Biochemist: We have an antibody Fv against the putative HTH-type transcriptional regulator YusO from Planctomycetota, possibly just one domain of it.

Target: MPDSQELASVVAEFGKSYARWLRDQLEHTGTTPARARLMMVLKCGGAQKMSRIGEQLSVTPRSVTKLVDGLEREGLVAREPSPHDRRATLVHLTESGERVCKESMLANHAAAAELYDELSERERRDFARVIRKLQQSLTQRGY

Starting design: VH: EVQLQQSGAELVKPGASVKLSCTASGFTFTNYYSHWVKQRPEQGLEWIGRINLRNGKTRYDPKFQGKATITADTSSNSAYLQVSSLTSEDTAVYYCARSRIGEPYFAYWGQGTSVTVSS VL: DIQMTQTTSSLSASLGDRVTISCRASQDRTDFLNWYQQKPDGTVKLLIYYVDLLQSGVPSRFSGSGSGTDYSLTISNLEQEDVATYFCQQTYSYPLTFGGGTKLEIK

A model of the two together, with the target as the first chain:
């Protein structure tokens, strides 16, 4: 029976493998992790300043500009001046960008479901129960 | 051009078994599920089950567990549906369809195979 | 099991009409909702996936919408070739299930 520290190590290793596996599922869509993360930031938070995007992605302003330039050339995002600060540029998903982001999110969800299909029904039930218990604890801590 | 070609119509007796085939051309389906769908006369579509063409694992609607058997032969790019212990309730058109693993929508369909169970 | 209900089994409309076909899921969170067209000759093709994403090669007069438990397929500017039976499908959980179908005819 693994103790709590051993379990933390097991979960960390799974998390790394899982993230890598999901990233590889994006390969056939022609996107990169950085582009996907930027689009997700806009999907979740709406139109945002370039500086805010840089903070959330932990990347330089130059990197944000390059990513946004590429996505704008493909028609997936658009720039507009902020109505509240004329020196600020807001970036938002276009209608096309919303569709691409939605398709990527749902494809990742379906790929993850394939992985969990390898578990027995009992294993899936126990896994869900345990994860919900931990998630409830995180919610009580403000997450 | 991708095509799914199904075997021809079947007239069979009650109690027998039938094996239907679905063969893809113009594309190799390695990262796909092959699905089978039943449509009784003047009725809607019923999903029977699917086989993972990469690893051979199957999943069935419980209503068809033990009644239907799905297999595949990747060397011939083919999937099969066997329906056993045939009754009049099995008279239907059977479709094959394929979906990419991780993309759960049926982008490719066969033309359907009519199975008639009569004495 | 998630049941998919299309309460309208048959629908008649005129050329050029805007037609809406409804589909209701027995449980919410069915973002994995697809629409299929079955022509009178039995040919089936995918129209819409993930509620509102148009499959390649499908005319833009087809669109999907909905959330939660209620979903719709809309055909704007109805054409003769749209005579068919339309099925919704959920693929969120096994068993995969279809709605009962809505047969569309031209007056």
């Amino acid at each position: 029976m693994p103790d709590s520290q051993e379990l933390a190590s097991v979960v960390a290793e799974f998390g790394k493998s899982y993230a890598r596996w999901l990233r590889d599922q994006l390969e056939h869509t022609g996107t990169t992790p950085a582009r996907a993360r930027l689009m997700m930031v806009l999907k979740c938070g709406g139109a945002q300043k370039m500086s805010r995007i840089g903070e959330q992605l932990s990347v330089t302003p130059r990197s944000v500009t390059k990513l946004v330039d590429g996505l704008e050339r493909e028609g997936l995002v658009a720039r507009e001046p902020s109505p509240h600060d004329r020196r600020a540029t807001l970036v938002h998903l276009t209608e096309s960008g919303e569709r691409v982001c939605k398709e990527s999110m749902l494809a990742n969800h379906a790929a993850a479901a394939e992985l969990y299909d390898e578990l027995s029904e009992r294993e899936r039930r126990d896994f869900a129960r345990v994860i919900r218990k931990l998630q409830q604890s995180l919610t009580q801590r403000g997450y | 051009e991708v095509q799914l070609q199904q075997s021809g119509a079947e007239l069979v007796k009650p109690g027998a078994s039938v094996k239907l085939s679905c063969t893809a051309s113009g594309f190799t389906f390695t990262n796909y599920y092959s699905h089978w769908v039943k449509q009784r006369p003047e009725q809607g579509l019923e999903w029977i089950g699917r086989i993972n063409l990469r690893n051979g694992k199957t999943r069935y609607d419980p209503k068809f567990q033990g009644k239907a058997t799905i297999t595949a032969d990747t060397s011939s790019n083919s999937a099969y549906l066997q329906v056993s212990s045939l009754t009049s309730e099995d008279t239907a058109v059977y479709y094959c369809a394929r979906s990419r693993i991780g993309e759960p929508y049926f982008a490719y369909w066969g033309q359907g195979t009519s199975v008639t169970v009569s004495s | 099991d998630i049941q998919m209900t299309q309460t309208t089994s048959s629908l008649s409309a005129s050329l050029g009409d805007r037609v809406t076909i409804s589909c209701r899921a027995s449980q919410d969170r069915t973002d994995f909702l697809n629409w299929y067209q079955q022509k009178p000759d039995g040919t089936v093709k995918l129209l819409i996936y993930y509620v509102d994403l148009l499959q390649s090669g499908v005319p833009s007069r087809f669109s999907g919408s909905g959330s939660g438990t209620d979903y719709s397929l809309t055909i704007s500017n109805l054409e003769q070739e749209d005579v068919a039976t339309y099925f919704c499908q959920q693929t969120y959980s096994y068993p995969l299930t279809f709605g009962g179908g809505t047969k569309l005819e031209i007056k």

How does it sit?

Structural biologist: Every structure and binding verdict here comes from computation, not experiment. Numbering is sequential along each chain; HC and LC mark the antibody's heavy and light chains, and unmarked residues are the target's.

The Fv lies against a helical surface. HC Arg50, HC Arg54 and HC Arg59 form salt bridges with Glu114 or Asp117, while CDR-H3 touches His28, Ala110 and Glu114. The light chain covers Arg99, Lys102, Glu103, Leu106, His109 and Ala110.

Biochemist: What does HC K57R with LC D31I do?

Structural biologist: Computed binding goes down. HC Lys57 in CDR-H2 grazes Glu118, and LC Asp31 in CDR-L1 rests against Leu106. The candidate has no reliable pose, so contacts cannot explain the decline.

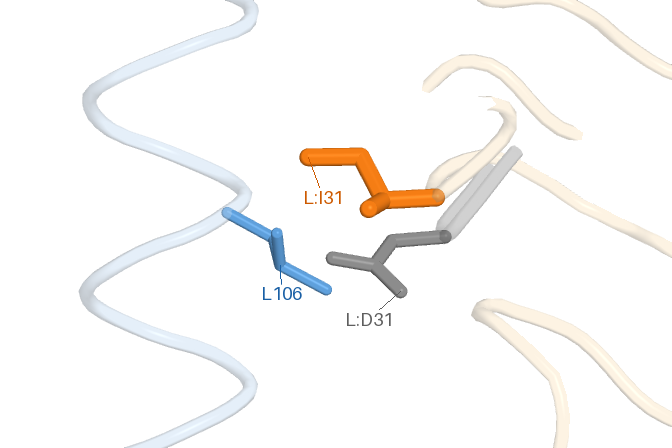
LC D31I beside Leu106, with the old side chain gray, the new one orange and target residues blue. These views use one predicted model apiece and draw its polar contacts as dashes; the text follows the consensus of the predictions, so the two can differ.

Biochemist: And HC I101S, in CDR-H3?

Structural biologist: Predicted affinity rises, making this the current lead. Isoleucine only leans on Glu114, whereas serine hydrogen-bonds to it, and the HC Gly102 backbone joins in. A small polar group probably suits that carboxylate better.

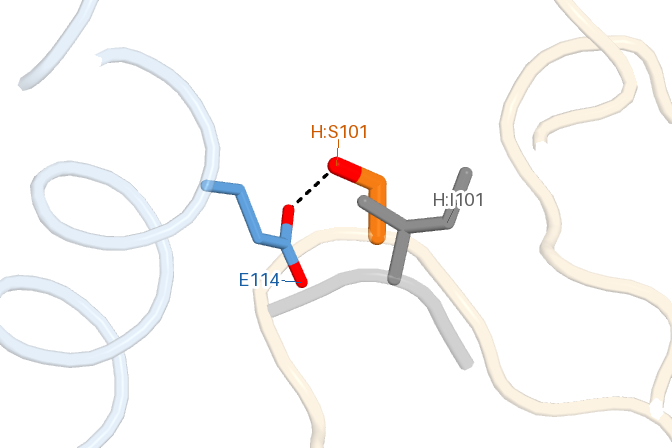
HC I101S with Glu114.

Biochemist: What about LC Y49E, in the framework?

Structural biologist: The predicted effect is strongly negative. The tyrosine lies against Glu103 and hydrogen-bonds to it. The new pose is uncertain, but losing the ring and placing acid beside acid is a plausible cause.

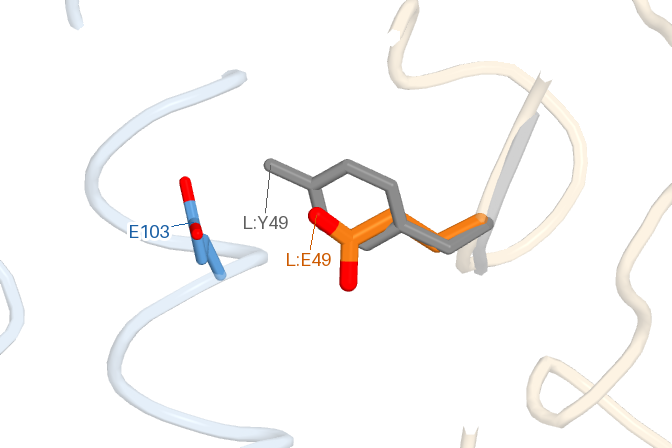
LC Y49E near Glu103, overlaid on the earlier design's pose.

Biochemist: How does HC S101R fare?

Structural biologist: It ranks lower than the current lead. Despite its positive charge, arginine just lies against Glu114, forming no salt bridge to replace serine's hydrogen bond.

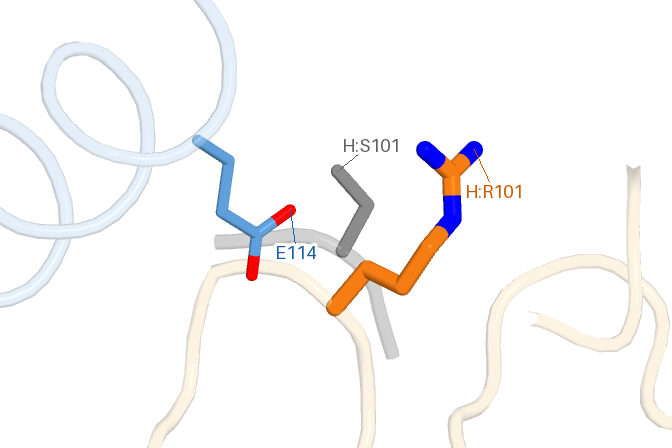
HC S101R with Glu114.

Biochemist: And HC S101K with LC Y94S?

Structural biologist: Predicted affinity falls. Lysine likewise touches Glu114 without the hydrogen bond, and shortening LC Tyr94 in CDR-L3 removes a faint contact with Asp117. Either could contribute.

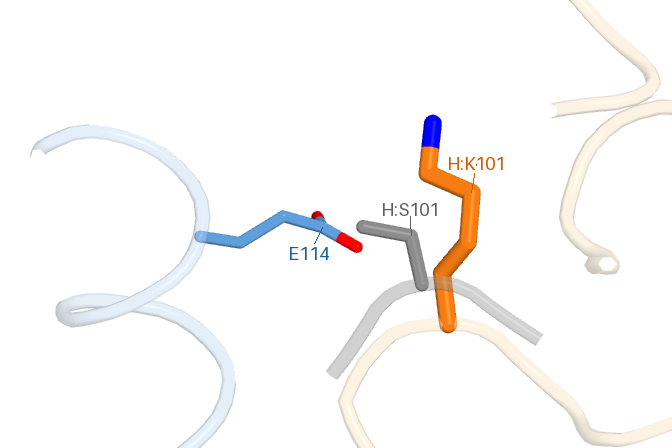
HC S101K with Glu114.

Biochemist: What happens with HC G102K and LC Y50V?

Structural biologist: Computed binding goes down sharply, and the placement becomes unclear. In the current lead, the glycine's backbone bonds to Glu114, while LC Tyr50 in CDR-L2 covers Glu103 and Leu106 and makes a backbone hydrogen bond with Lys102. Lysine may crowd the loop, or valine may cover too little.

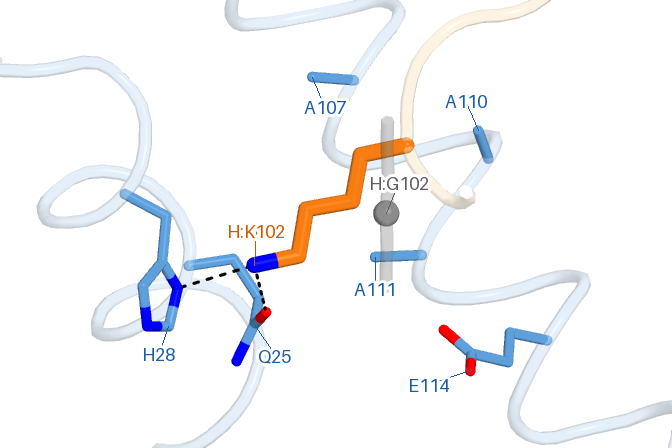
HC G102K amid Gln25, His28, Ala107, Ala110, Ala111 and Glu114.

Biochemist: What about HC Y33R with LC Y50H?

Structural biologist: Predicted affinity holds about level, so the current lead stays. In CDR-H1, arginine turns the tyrosine's packing against Glu114 into a salt bridge. Histidine keeps the Lys102 and Leu106 contacts but loses Glu103. Nearby, LC Leu53 reaches Lys102 and LC Phe32 leaves Ala110. Gains and losses may cancel.

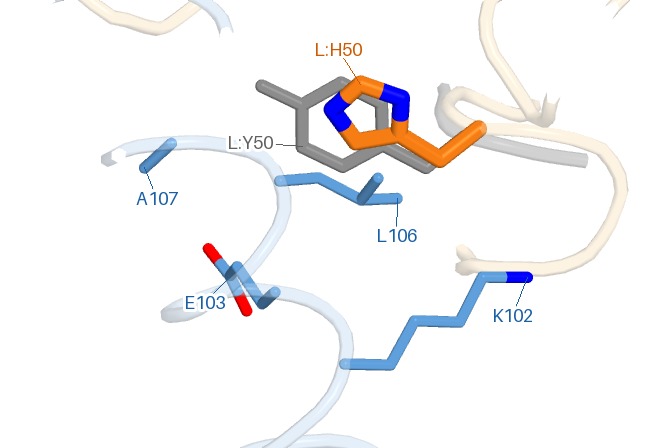
LC Y50H with Lys102, Glu103, Leu106 and Ala107.

Biochemist: And HC E103S with LC D52E?

Structural biologist: The predicted effect is roughly neutral, and neither is kept. In CDR-H3, serine gives up the hydrogen bond to His28 and only brushes Glu114. In CDR-L2, the longer acid preserves the Lys102 salt bridge. That His28 bond seems dispensable here.

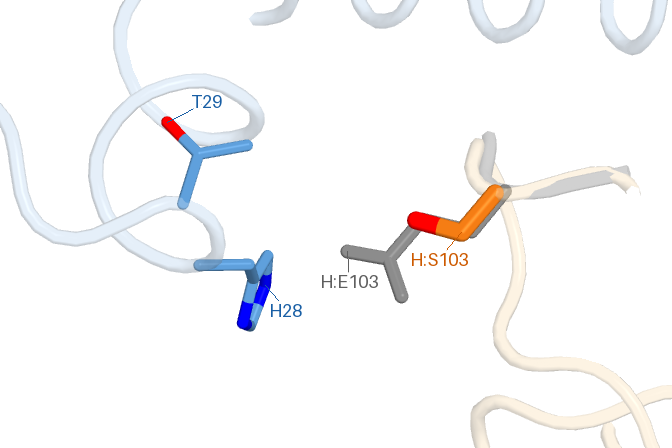
HC E103S near His28 and Thr29.

Biochemist: How about HC P104V with LC F32S?

Structural biologist: That candidate ranks far lower, with no dependable pose. The CDR-H3 proline sits on Ala110, and the CDR-L1 phenylalanine spans Leu106, His109 and Ala110. Together the mutations probably weaken the cover over this largely nonpolar patch.

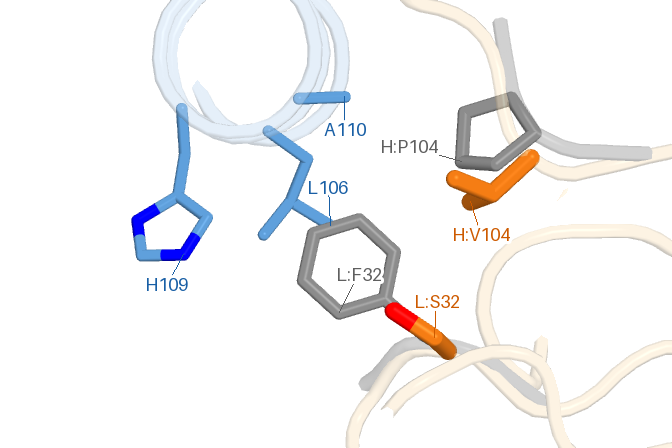
LC F32S and HC P104V near Leu106, His109 and Ala110, overlaid on the earlier design's pose.

Biochemist: What do HC S101V and LC L53P give?

Structural biologist: A negative predicted effect. Valine touches Glu114, but the hydrogen bonds from both the serine and HC Gly102 disappear. In CDR-L2, proline keeps leucine's contact with Glu103 and loses Arg99. Both losses may matter.

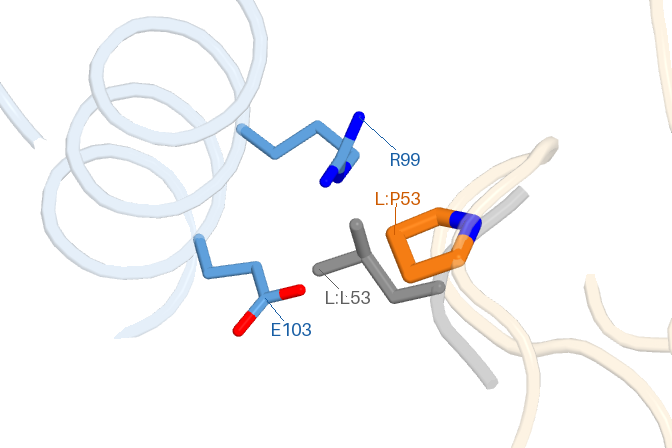
LC L53P with Arg99 and Glu103.

Biochemist: And LC Y50S/Y94N?

Structural biologist: Predicted affinity falls steeply, and the complex cannot be placed with confidence. LC Tyr94 only skims Asp117, so I suspect the loss of the LC Tyr50 ring over Glu103 and Leu106, though the pair doesn't isolate it.

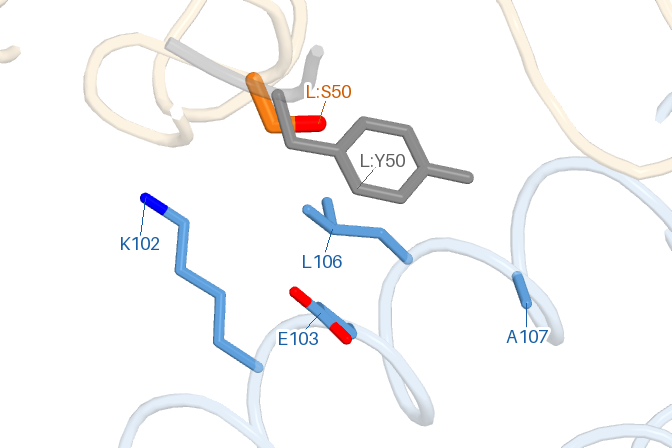
LC Y50S with Lys102, Glu103, Leu106 and Ala107.

Biochemist: What about HC G102E with LC Y50T?

Structural biologist: Computed binding goes far down, again without a trustworthy pose. Glutamate could be repelled by Glu114, which the glycine's backbone bonds to, and threonine may be too short to replace the ring on Leu106.

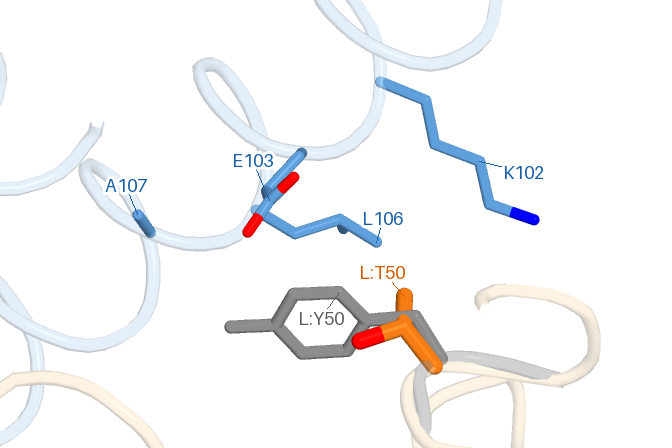
LC Y50T near Lys102, Glu103, Leu106 and Ala107, overlaid on the earlier design's pose.

Biochemist: And HC K57R with LC Y50R?

Structural biologist: It ranks much lower. In the current lead, HC Lys57 hydrogen-bonds to the backbone of Glu118. The new arrangement is unresolved, but a flexible cation near Lys102 may be a poor substitute for the LC Tyr50 ring. Neither mutation is tested alone.

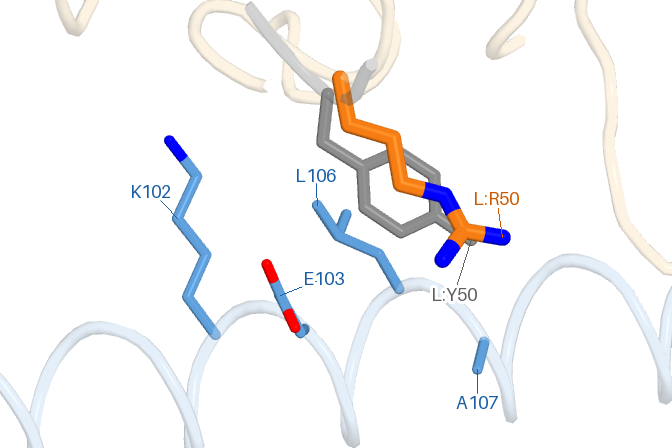
LC Y50R with Lys102, Glu103, Leu106 and Ala107.

Biochemist: What comes of HC R54Q with LC L53F?

Structural biologist: Computed binding goes up, and both mutations join the current lead. In CDR-H2, glutamine gives up the arginine's salt bridge, by now with Glu118, and makes no lasting contact. Phenylalanine adds Lys102 to leucine's contacts with Arg99 and Glu103. LC Asp52 gains a salt bridge and a backbone hydrogen bond with Arg99, while LC Tyr50 loses its bond to Lys102. A broad ring may suit those long side chains, but the credit belongs to the pair.

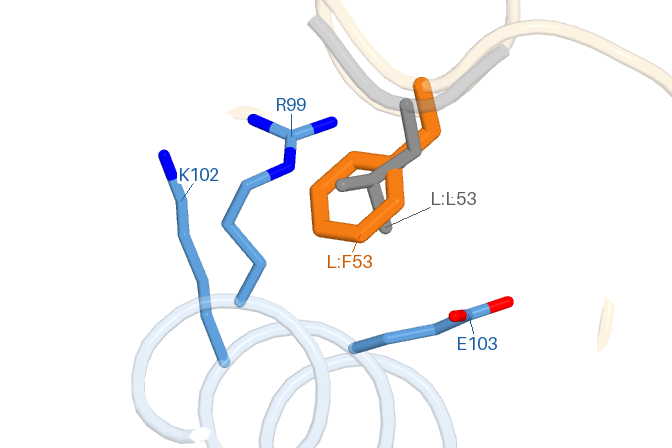
LC L53F with Arg99, Lys102 and Glu103.

Biochemist: And HC N31D/S101P?

Structural biologist: The predicted effect is positive, so this becomes the current lead. HC position 31, in CDR-H1, has no stable contact before or after. Proline trades serine's bond to Glu114 for packing against Trp21, Ala111 and Glu114, plus a backbone-to-backbone hydrogen bond with Ala111.

HC Gly102 loses its bond to Glu114, and HC Glu103 its bond to His28. However, HC Tyr33 gains a hydrogen bond and HC Arg50 a salt bridge with Glu114, and HC Asn55 bonds to Glu118. The compact ring may seat the loop better, though its share isn't isolated.

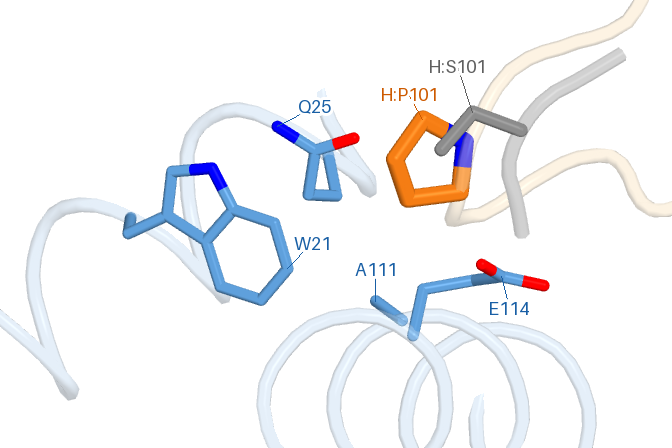
HC S101P with Trp21, Gln25, Ala111 and Glu114.

Biochemist: What about HC E103Y with LC D52A?

Structural biologist: Predicted affinity falls a long way. Tyrosine swaps a marginal His28 contact for packing on Ala107, and alanine loses both of the aspartate's bonds to Arg99. HC Asn55 and HC Lys57 also let go of Glu118, so the damage seems to reach both ends of the interface.

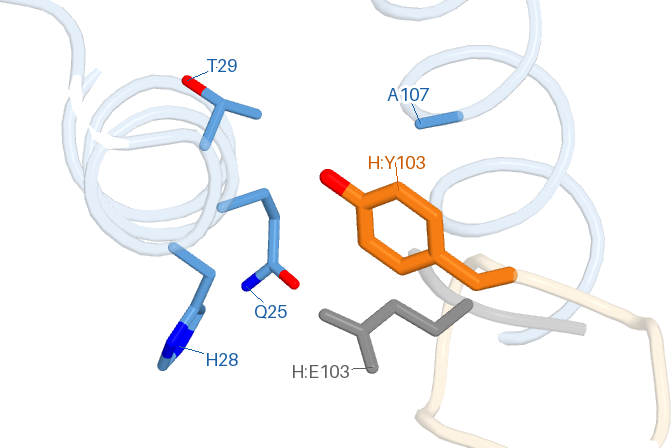
HC E103Y with Gln25, His28, Thr29 and Ala107.

Biochemist: And LC F53H?

Structural biologist: It ranks lower. Histidine still touches Arg99, Lys102 and Glu103 and adds a hydrogen bond to the Arg99 backbone, while LC Tyr50 regains its Lys102 bond. But the salt bridge from LC Asp52 to Arg99 goes, as does a hydrogen bond from HC Arg100 to His28. The larger, less polar ring apparently supports its surroundings better.

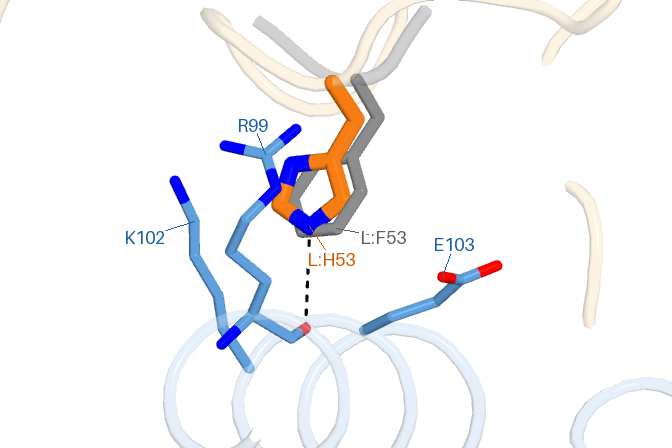
LC F53H with Arg99, Lys102 and Glu103.

Biochemist: Which design is best overall?

Structural biologist: The one carrying HC N31D/R54Q/I101P and LC L53F. It ranks far higher than the start in predicted binding, with moderate confidence in its interface.

Final design: VH: EVQLQQSGAELVKPGASVKLSCTASGFTFTDYYSHWVKQRPEQGLEWIGRINLQNGKTRYDPKFQGKATITADTSSNSAYLQVSSLTSEDTAVYYCARSRPGEPYFAYWGQGTSVTVSS VL: DIQMTQTTSSLSASLGDRVTISCRASQDRTDFLNWYQQKPDGTVKLLIYYVDFLQSGVPSRFSGSGSGTDYSLTISNLEQEDVATYFCQQTYSYPLTFGGGTKLEIK

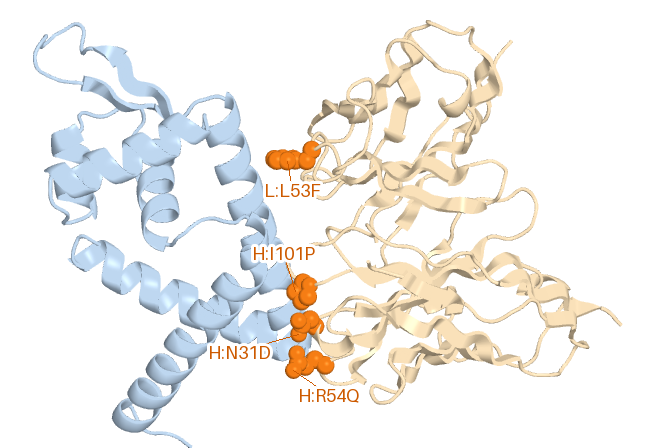
The final complex, with the target pale blue, the binder pale orange and side chains differing from the start as orange spheres.

Biochemist: So what does this target want from a binder?

Structural biologist: The predictions favor basic and hydrogen-bonding partners for the acidic Glu114, Asp117 and Glu118, supplied by HC Tyr33, HC Arg50, HC Asn55, HC Lys57, HC Arg59 and LC Tyr94. At HC position 101 they favor something compact: serine for hydrogen bonding or, in the best design, proline against Trp21 and Ala111. HC Arg100 covers His28.

From Arg99 to Ala110 they favor rings, namely LC Phe32, LC Tyr49, LC Tyr50, LC Phe53 and HC Pro104, with an acid at LC position 52 facing Arg99.

They argue against glutamate at LC position 49, histidine at LC position 53, and long basic or branched nonpolar side chains at HC position 101. Replacing HC Gly102 or putting a nonaromatic residue at LC position 50 also looks risky, though that evidence comes only from paired mutations.